Scientist: The surface to be covered is a patch of strands and adjoining loops on a bacterial Pleckstrin homology domain-containing protein from Rhodanobacter.

The target sequence is MARVELEADRVSMQLSPLDEVLSLHGSLHIPYRHILAAHADPVPEAWFRGFRVGTNIPGVKVAGSFYNGEGAMFYDFHDPARCLTLELDHEHYRRVVVEVAHDQDAAALATQITARLPPAAG

The starting minibinder, 63 residues long, is SMKEDFRAFEKGVKKIMKYAKKHHIKIENIAMDEYGYVYANTKDGRILKLISDDEIEVYDENQ

Computed backbone of the complex, before any changes:
């Protein structure tokens, strides 16, 4: 779960302290110019299918780095319906998916981020 | 930092892919879990787990 803050030139995501116990990092900072798209569509099971060792209980937290033929992904969520998804360029991760804090609205954040993206290249 | 975690993941991916190529194993995906362990799911239903210091264990729990 992450608290998402929209700064002047970037999106900042602060992982909760409980989530930090499972990794050595606590935040993500992604400039708007590196974001290709932002949305809050429910996370498809196909994106994390086959993650069987470590977290083999369905509906339990999906957390960590994933790699497939599309590139590297970062996931941190329990509820796939409460996630903000960022599709990225010029970052190590091609996609970041985080469940937003309980008092935040992923769809509202996605709309606000989209309004701050640079215009599409013509 | 996330960049440091990504570099650790990237190193694990390279080691898994090198092993898979040497042993003719087709990889479906690779993940690093919340504890920092790197594993791969193979197309034939096996799991490769990167154990510390370049050691890889193979679990044959397909089916």
């Amino acid at each position: 779960m992450a608290r998402v803050e929209l700064e002047a030139d970037r999106v900042s995501m602060q992982l909760s302290p409980l989530d930090e116990v499972l990794s050595l990092h606590g935040s993500l900072h992604i400039p708007y110019r590196h974001i290709l798209a932002a949305h809050a569509d429910p996370v498809p099971e196909a994106w994390f299918r086959g993650f069987r060792v470590g977290t083999n209980i369905p509906g339990v937290k999906v957390a960590g780095s994933f790699y497939n033929g599309e590139g590297a992904m970062f996931y941190d969520f329990h509820d796939p319906a409460r996630c903000l998804t960022l599709e990225l360029d010029h970052e190590h991760y091609r996609r970041v998916v985080v469940e937003v804090a309980h008092d935040q609205d992923a769809a509202a954040l996605a709309t606000q981020i989209t309004a701050r993206l640079p215009p599409a290249a013509g | 930092s996330m960049k440091e975690d990504f570099r650790a993941f990237e190193k694990g991916v390279k080691k898994i892919m090198k092993y898979a190529k040497k042993h003719h194993i087709k990889i479906e995906n690779i993940a690093m879990d919340e504890y920092g362990y790197v594993y791969a799911n193979t197309k034939d239903g096996r799991i490769l787990k990167l154990i510390s210091d370049d050691e890889i264990e193979v679990y044959d729990e397909n089916q």

Colleague: That starting design has no reliably predicted placement on the target. Every structure and outcome here comes from computation, not measurement.

Scientist: Take each mutant against the incumbent, the best design so far. Binder Tyr39, on strand 2, has no assignable contacts. Does Y39E impair binding?

Colleague: No, it improves predicted binding, and this mutant becomes the incumbent. The binder now settles into place, with its Glu39 against target Val53. Glutamate's slimmer stem may fit there better than a ring.

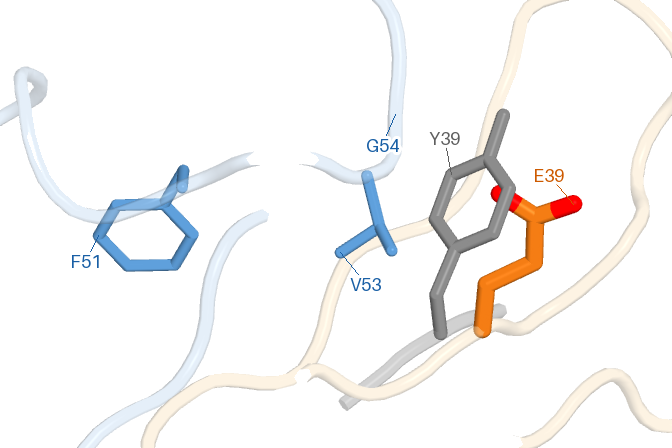
Y39E near target Phe51, Val53 and Gly54, with the old side chain gray, the new one orange and target residues blue. Only one of the repeated predictions is pictured each time, with dashes for its possible hydrogen bonds; some don't hold up in repeat predictions, and the text doesn't count them.

Scientist: Binder Ile30, on strand 1, rests against target Tyr67, and their backbones share a hydrogen bond. What is the impact of I30Y?

Colleague: Predicted binding strength decreases, and the placement becomes uncertain. Isoleucine's branched shape favors strands, so tyrosine may support that backbone pairing less well.

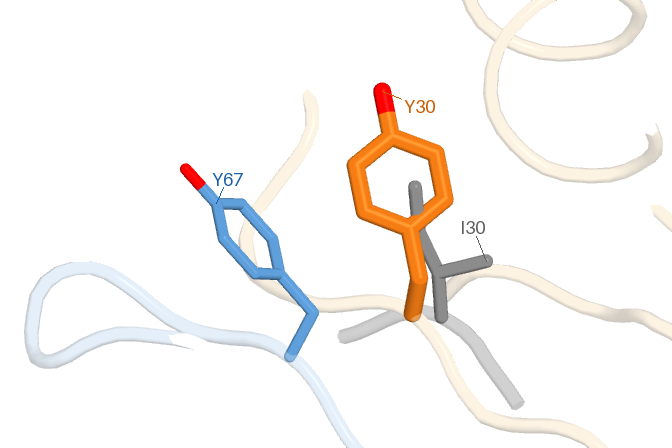
I30Y beside target Tyr67.

Scientist: Binder Phe6, on helix 1, touches target Ala72, His92 and Tyr93. Is F6M favorable?

Colleague: No, it is predicted to be strongly unfavorable, with no dependable bound arrangement. Methionine is hydrophobic too, so the site probably needs the broad, flat ring.

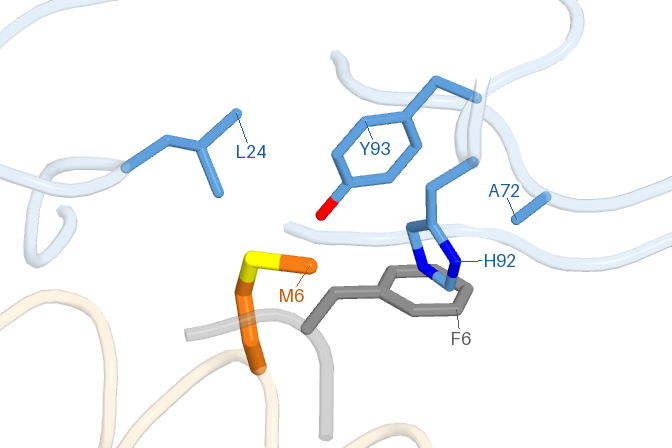
F6M among target Leu24, Ala72, His92 and Tyr93.

Scientist: Does E39K, reversing the binder's charge beside target Val53, impair binding?

Colleague: Yes, predicted binding is impaired, and no clear docking remains. A positive charge may be unwelcome on a target loop that carries Arg49 and Arg52.

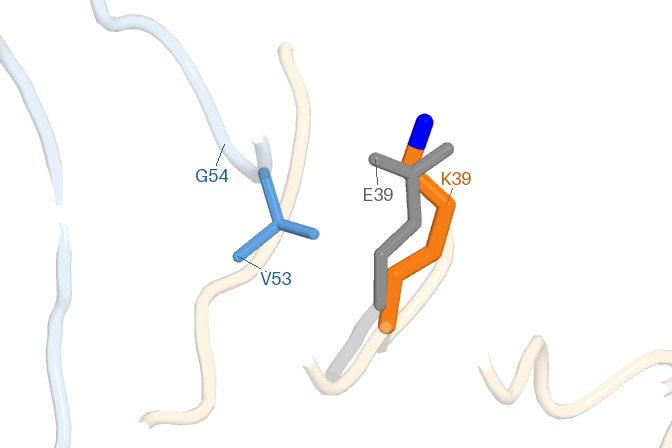
E39K near target Val53 and Gly54.

Scientist: In the binder, Ser1 has no steady partner, Val13 touches target Tyr67, and Ala31 meets target Val53 and Phe66. What does S1H+V13Y+A31L do?

Colleague: Predicted binding strength falls sharply, leaving the binder's position unresolved. Enlarging two interface side chains could cause crowding, but no substitution can be singled out.

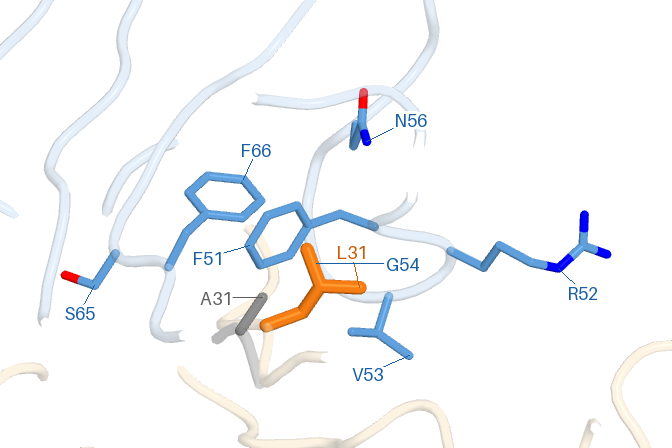
A31L laid onto the earlier design's pose, near target Phe51, Val53 and Phe66.

Scientist: Is I30K, replacing the binder isoleucine paired with target Tyr67, a favorable change?

Colleague: No, it is computed to be highly unfavorable, and no convincing complex forms. Lysine, like tyrosine, lacks the compact, branched hydrophobic shape that seems to steady this pairing.

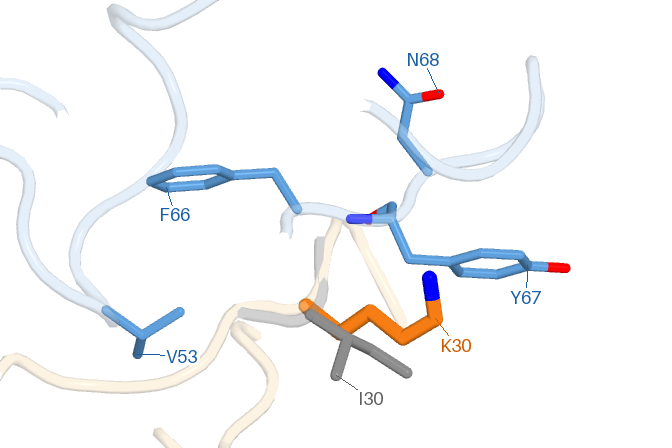
I30K laid onto the earlier design's pose, near target Val53, Phe66, Tyr67 and Asn68.

Scientist: Binder Asp5, on helix 1, makes no lasting target contact. Does D5H weaken binding?

Colleague: No, predicted binding improves, and D5H joins Y39E in the incumbent. His5 lies against target Leu24 and hydrogen-bonds to target Ser65; a ring with polar nitrogens plausibly serves both roles. The binder also shifts, bringing its Met2 onto target Leu15 and Phe74 and its Ala31 onto target Phe51, while its Met32, Asp33 and Asn41 give up some packing.

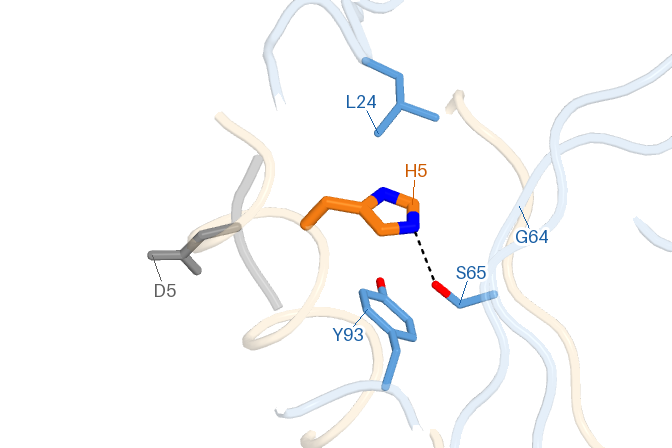
D5H among target Leu24, Gly64, Ser65 and Tyr93.

Scientist: Binder Phe9, on the helix, covers target Ser65, Phe66 and Tyr67. In the binder's loops, Glu34 touches target Leu18 and Glu61 forms a salt bridge with target Arg52. How does F9N+E34V+E61T affect binding?

Colleague: Modelled binding strength drops steeply, with no trustworthy placement. Losing the aromatic cover is a plausible cause, though either loop substitution may contribute.

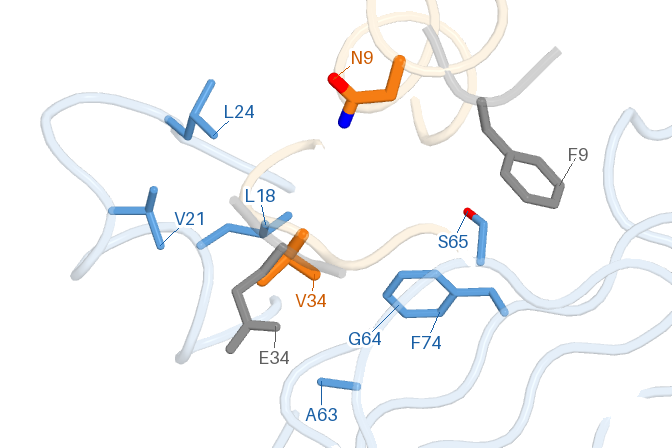
E34V and F9N, with target Leu18, Leu24, Ser65 and Phe74.

Scientist: Binder Met2 nestles among target Leu15, Leu24, Leu28 and Phe74. Binder Glu39 meets target Val53, and binder Ile47, on strand 3, grazes target Arg52. Is M2E+E39N+I47L favorable?

Colleague: No, the prediction is very unfavorable. The binder shifts: its Glu2 meets target His25, its Asn39 stays on target Val53, and its Leu47 brushes that valine. Binder His5 gains a hydrogen bond to the target's Leu24 backbone, but binder Glu61 loses its salt bridge. A charge probably suits methionine's hydrophobic niche poorly, although the three effects cannot be separated.

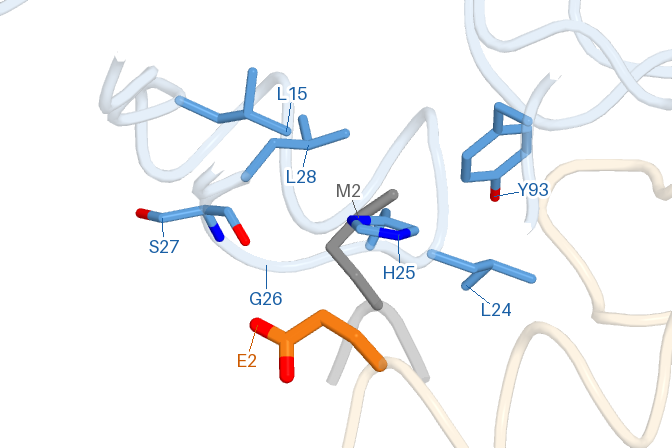
M2E near target Leu15, Leu24, His25 and Leu28.

Scientist: Binder Phe6 now rests on target His92 and Tyr93. Does F6E impair binding?

Colleague: Yes, binding is predicted to weaken. Glutamate keeps both neighbors, and polar contacts appear elsewhere, including a salt bridge from binder Glu28 to target Arg52. However, binder Ala31 leaves target Phe51, and binder Asp33 leaves target Val53. A carboxylate is probably a poor substitute for a nonpolar ring here.

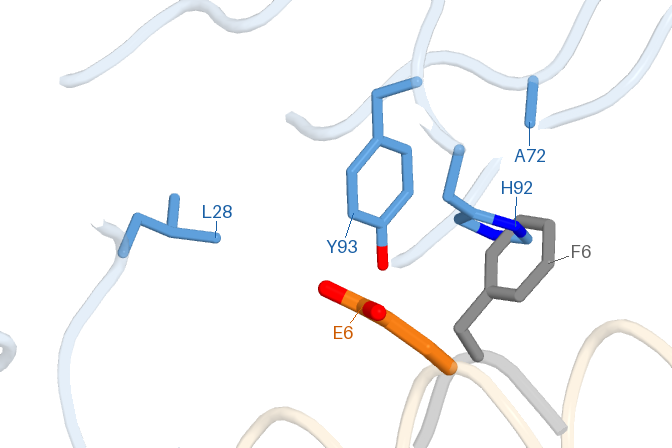
F6E among target Leu28, Ala72, His92 and Tyr93.

Scientist: Binder Ser1 and Ile47 skim target His25 and Arg52 respectively, while binder Ile30 pairs with target Tyr67. What is the effect of S1R+I30E+I47T?

Colleague: Expected binding strength decreases greatly, and the docking becomes unreliable. That fits the other Ile30 replacements, though the accompanying substitutions may share responsibility.

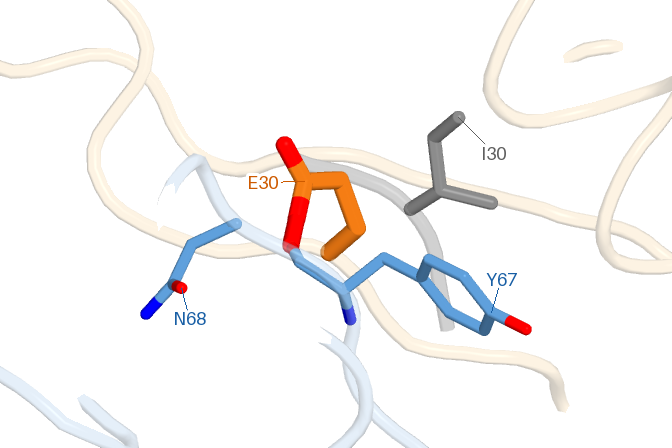
I30E beside target Tyr67 and Asn68.

Scientist: Binder Ala8, on the helix, has no steady partner. In a binder loop, Glu34 leans on target Leu18, which binder Tyr35 only grazes. Is A8L+E34F+Y35D favorable?

Colleague: Yes, it is predicted to be strongly favorable, and all three enter the incumbent. Binder Phe34 settles among target Leu24, Ala63, Gly64, Phe74 and Asp76. Binder Leu8 makes no consistent contact, and binder Asp35 just reaches target Val21. Binder Met2 gains target Gly26, while the binder's Glu61 salt bridge disappears. Burying the new ring is the likeliest explanation, but no mutant isolates it.

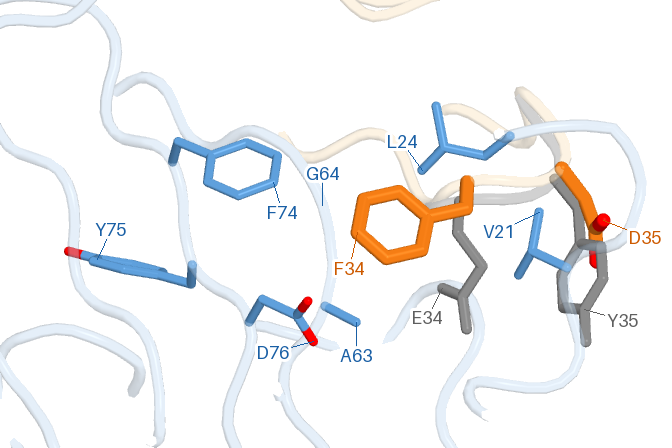
E34F and Y35D, with target Val21, Leu24, Ala63, Gly64, Phe74 and Asp76.

Scientist: Binder Met2 now contacts target Leu15, Gly26, Ser27, Leu28 and Phe74. Target Val53 meets binder Glu39 and, faintly, binder Tyr37. Does M2A+Y37M+E39D impair binding?

Colleague: Yes, predicted binding is severely impaired. In the binder, Ala2 reaches only target His25, Met37 has no steady contact, and Asp39 stays on target Val53. Binder Asp33 loses that valine, while binder Phe34 adds target Ser23. Alanine seems too short to fill methionine's niche, though the other substitutions may also cost something.

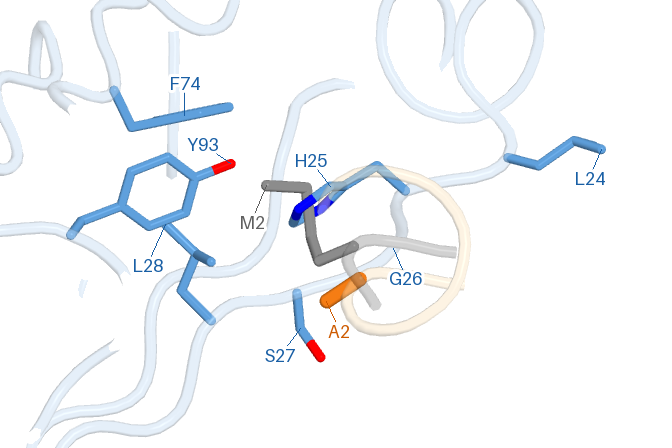
M2A near target His25, Gly26, Ser27, Leu28 and Phe74.

Scientist: Binder Glu28, on strand 1, lightly brushes target Tyr67 and Asn68. What impact does E28I have?

Colleague: Predicted binding strength is essentially unaffected, so the incumbent stays. Isoleucine makes the same glancing contacts, and binder Tyr37 picks up target Gly54. This position may be too peripheral to matter much.

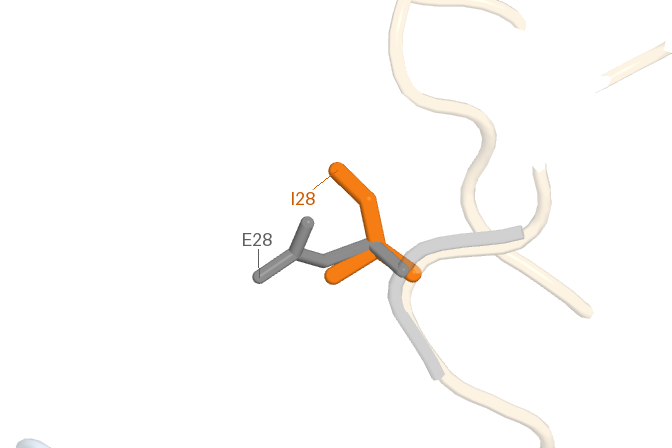
E28I, with no target residue close enough to be drawn.

Scientist: Is E39D alone favorable, shortening the binder side chain that lies on target Val53?

Colleague: No, it is computed to be unfavorable. Aspartate still touches the valine and binder Asn41 gains target Arg52, but binder Asp33 loses its contact with the valine. Since the charge is unchanged, glutamate's extra reach probably matters.

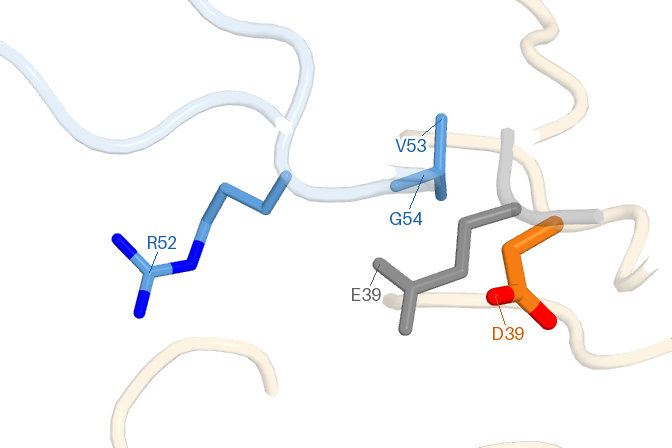
E39D near target Arg52, Val53 and Gly54.

Scientist: Does F6H, swapping the binder's ring against target His92 and Tyr93, impair binding?

Colleague: Yes, modelled binding is much weaker. Histidine keeps both neighbors, and binder Glu10, Glu28 and Asn29 gain polar contacts, but binder Ala31 and Asp33 lose their packing on target Phe51 and Val53 respectively. Together with methionine and glutamate, this suggests a need for a large nonpolar ring. The contacts do not explain why glutamate is the least damaging.

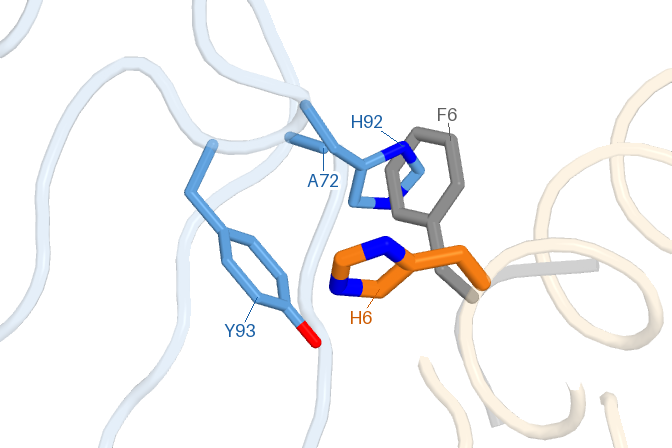
F6H beside target Ala72, His92 and Tyr93.

Scientist: Which design is best overall?

Colleague: The one carrying D5H+A8L+E34F+Y35D+Y39E. It is predicted to bind far better than the start, with a confidently modelled interface.

Its sequence is SMKEHFRLFEKGVKKIMKYAKKHHIKIENIAMDFDGYVEANTKDGRILKLISDDEIEVYDENQ

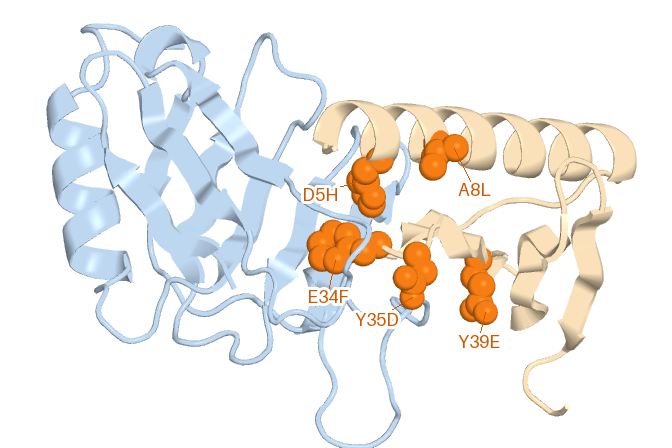
The whole final complex, with the target pale blue, the binder pale orange and side chains that differ from the start as orange spheres.

Scientist: So what does this target want from a binder?

Colleague: The predictions favor backbone pairing surrounded by well-fitted hydrophobic side chains. Binder Ile30 and Met32 pair with target Tyr67 and Ser65, with isoleucine preferred at 30. The binder's helix supplies a long nonpolar Met2 for target Leu15, Leu28 and Phe74, a hydrogen-bonding His5 for target Ser65, and an aromatic Phe6 for target His92 and Tyr93. Its Phe9 and Val13 cover target Tyr67. Glutamate suits binder position 39, and a ring at binder position 34 appears to suit the patch around target Leu24 and Phe74. The evidence for binder positions 2, 9, 13 and 34 comes only from combined substitutions.

The predictions argue against replacing binder Phe6 or Ile30, shortening binder Glu39 or reversing its charge, and probably shrinking or charging binder Met2. Extra polar contacts elsewhere do not appear to repay the loss of well-fitted packing.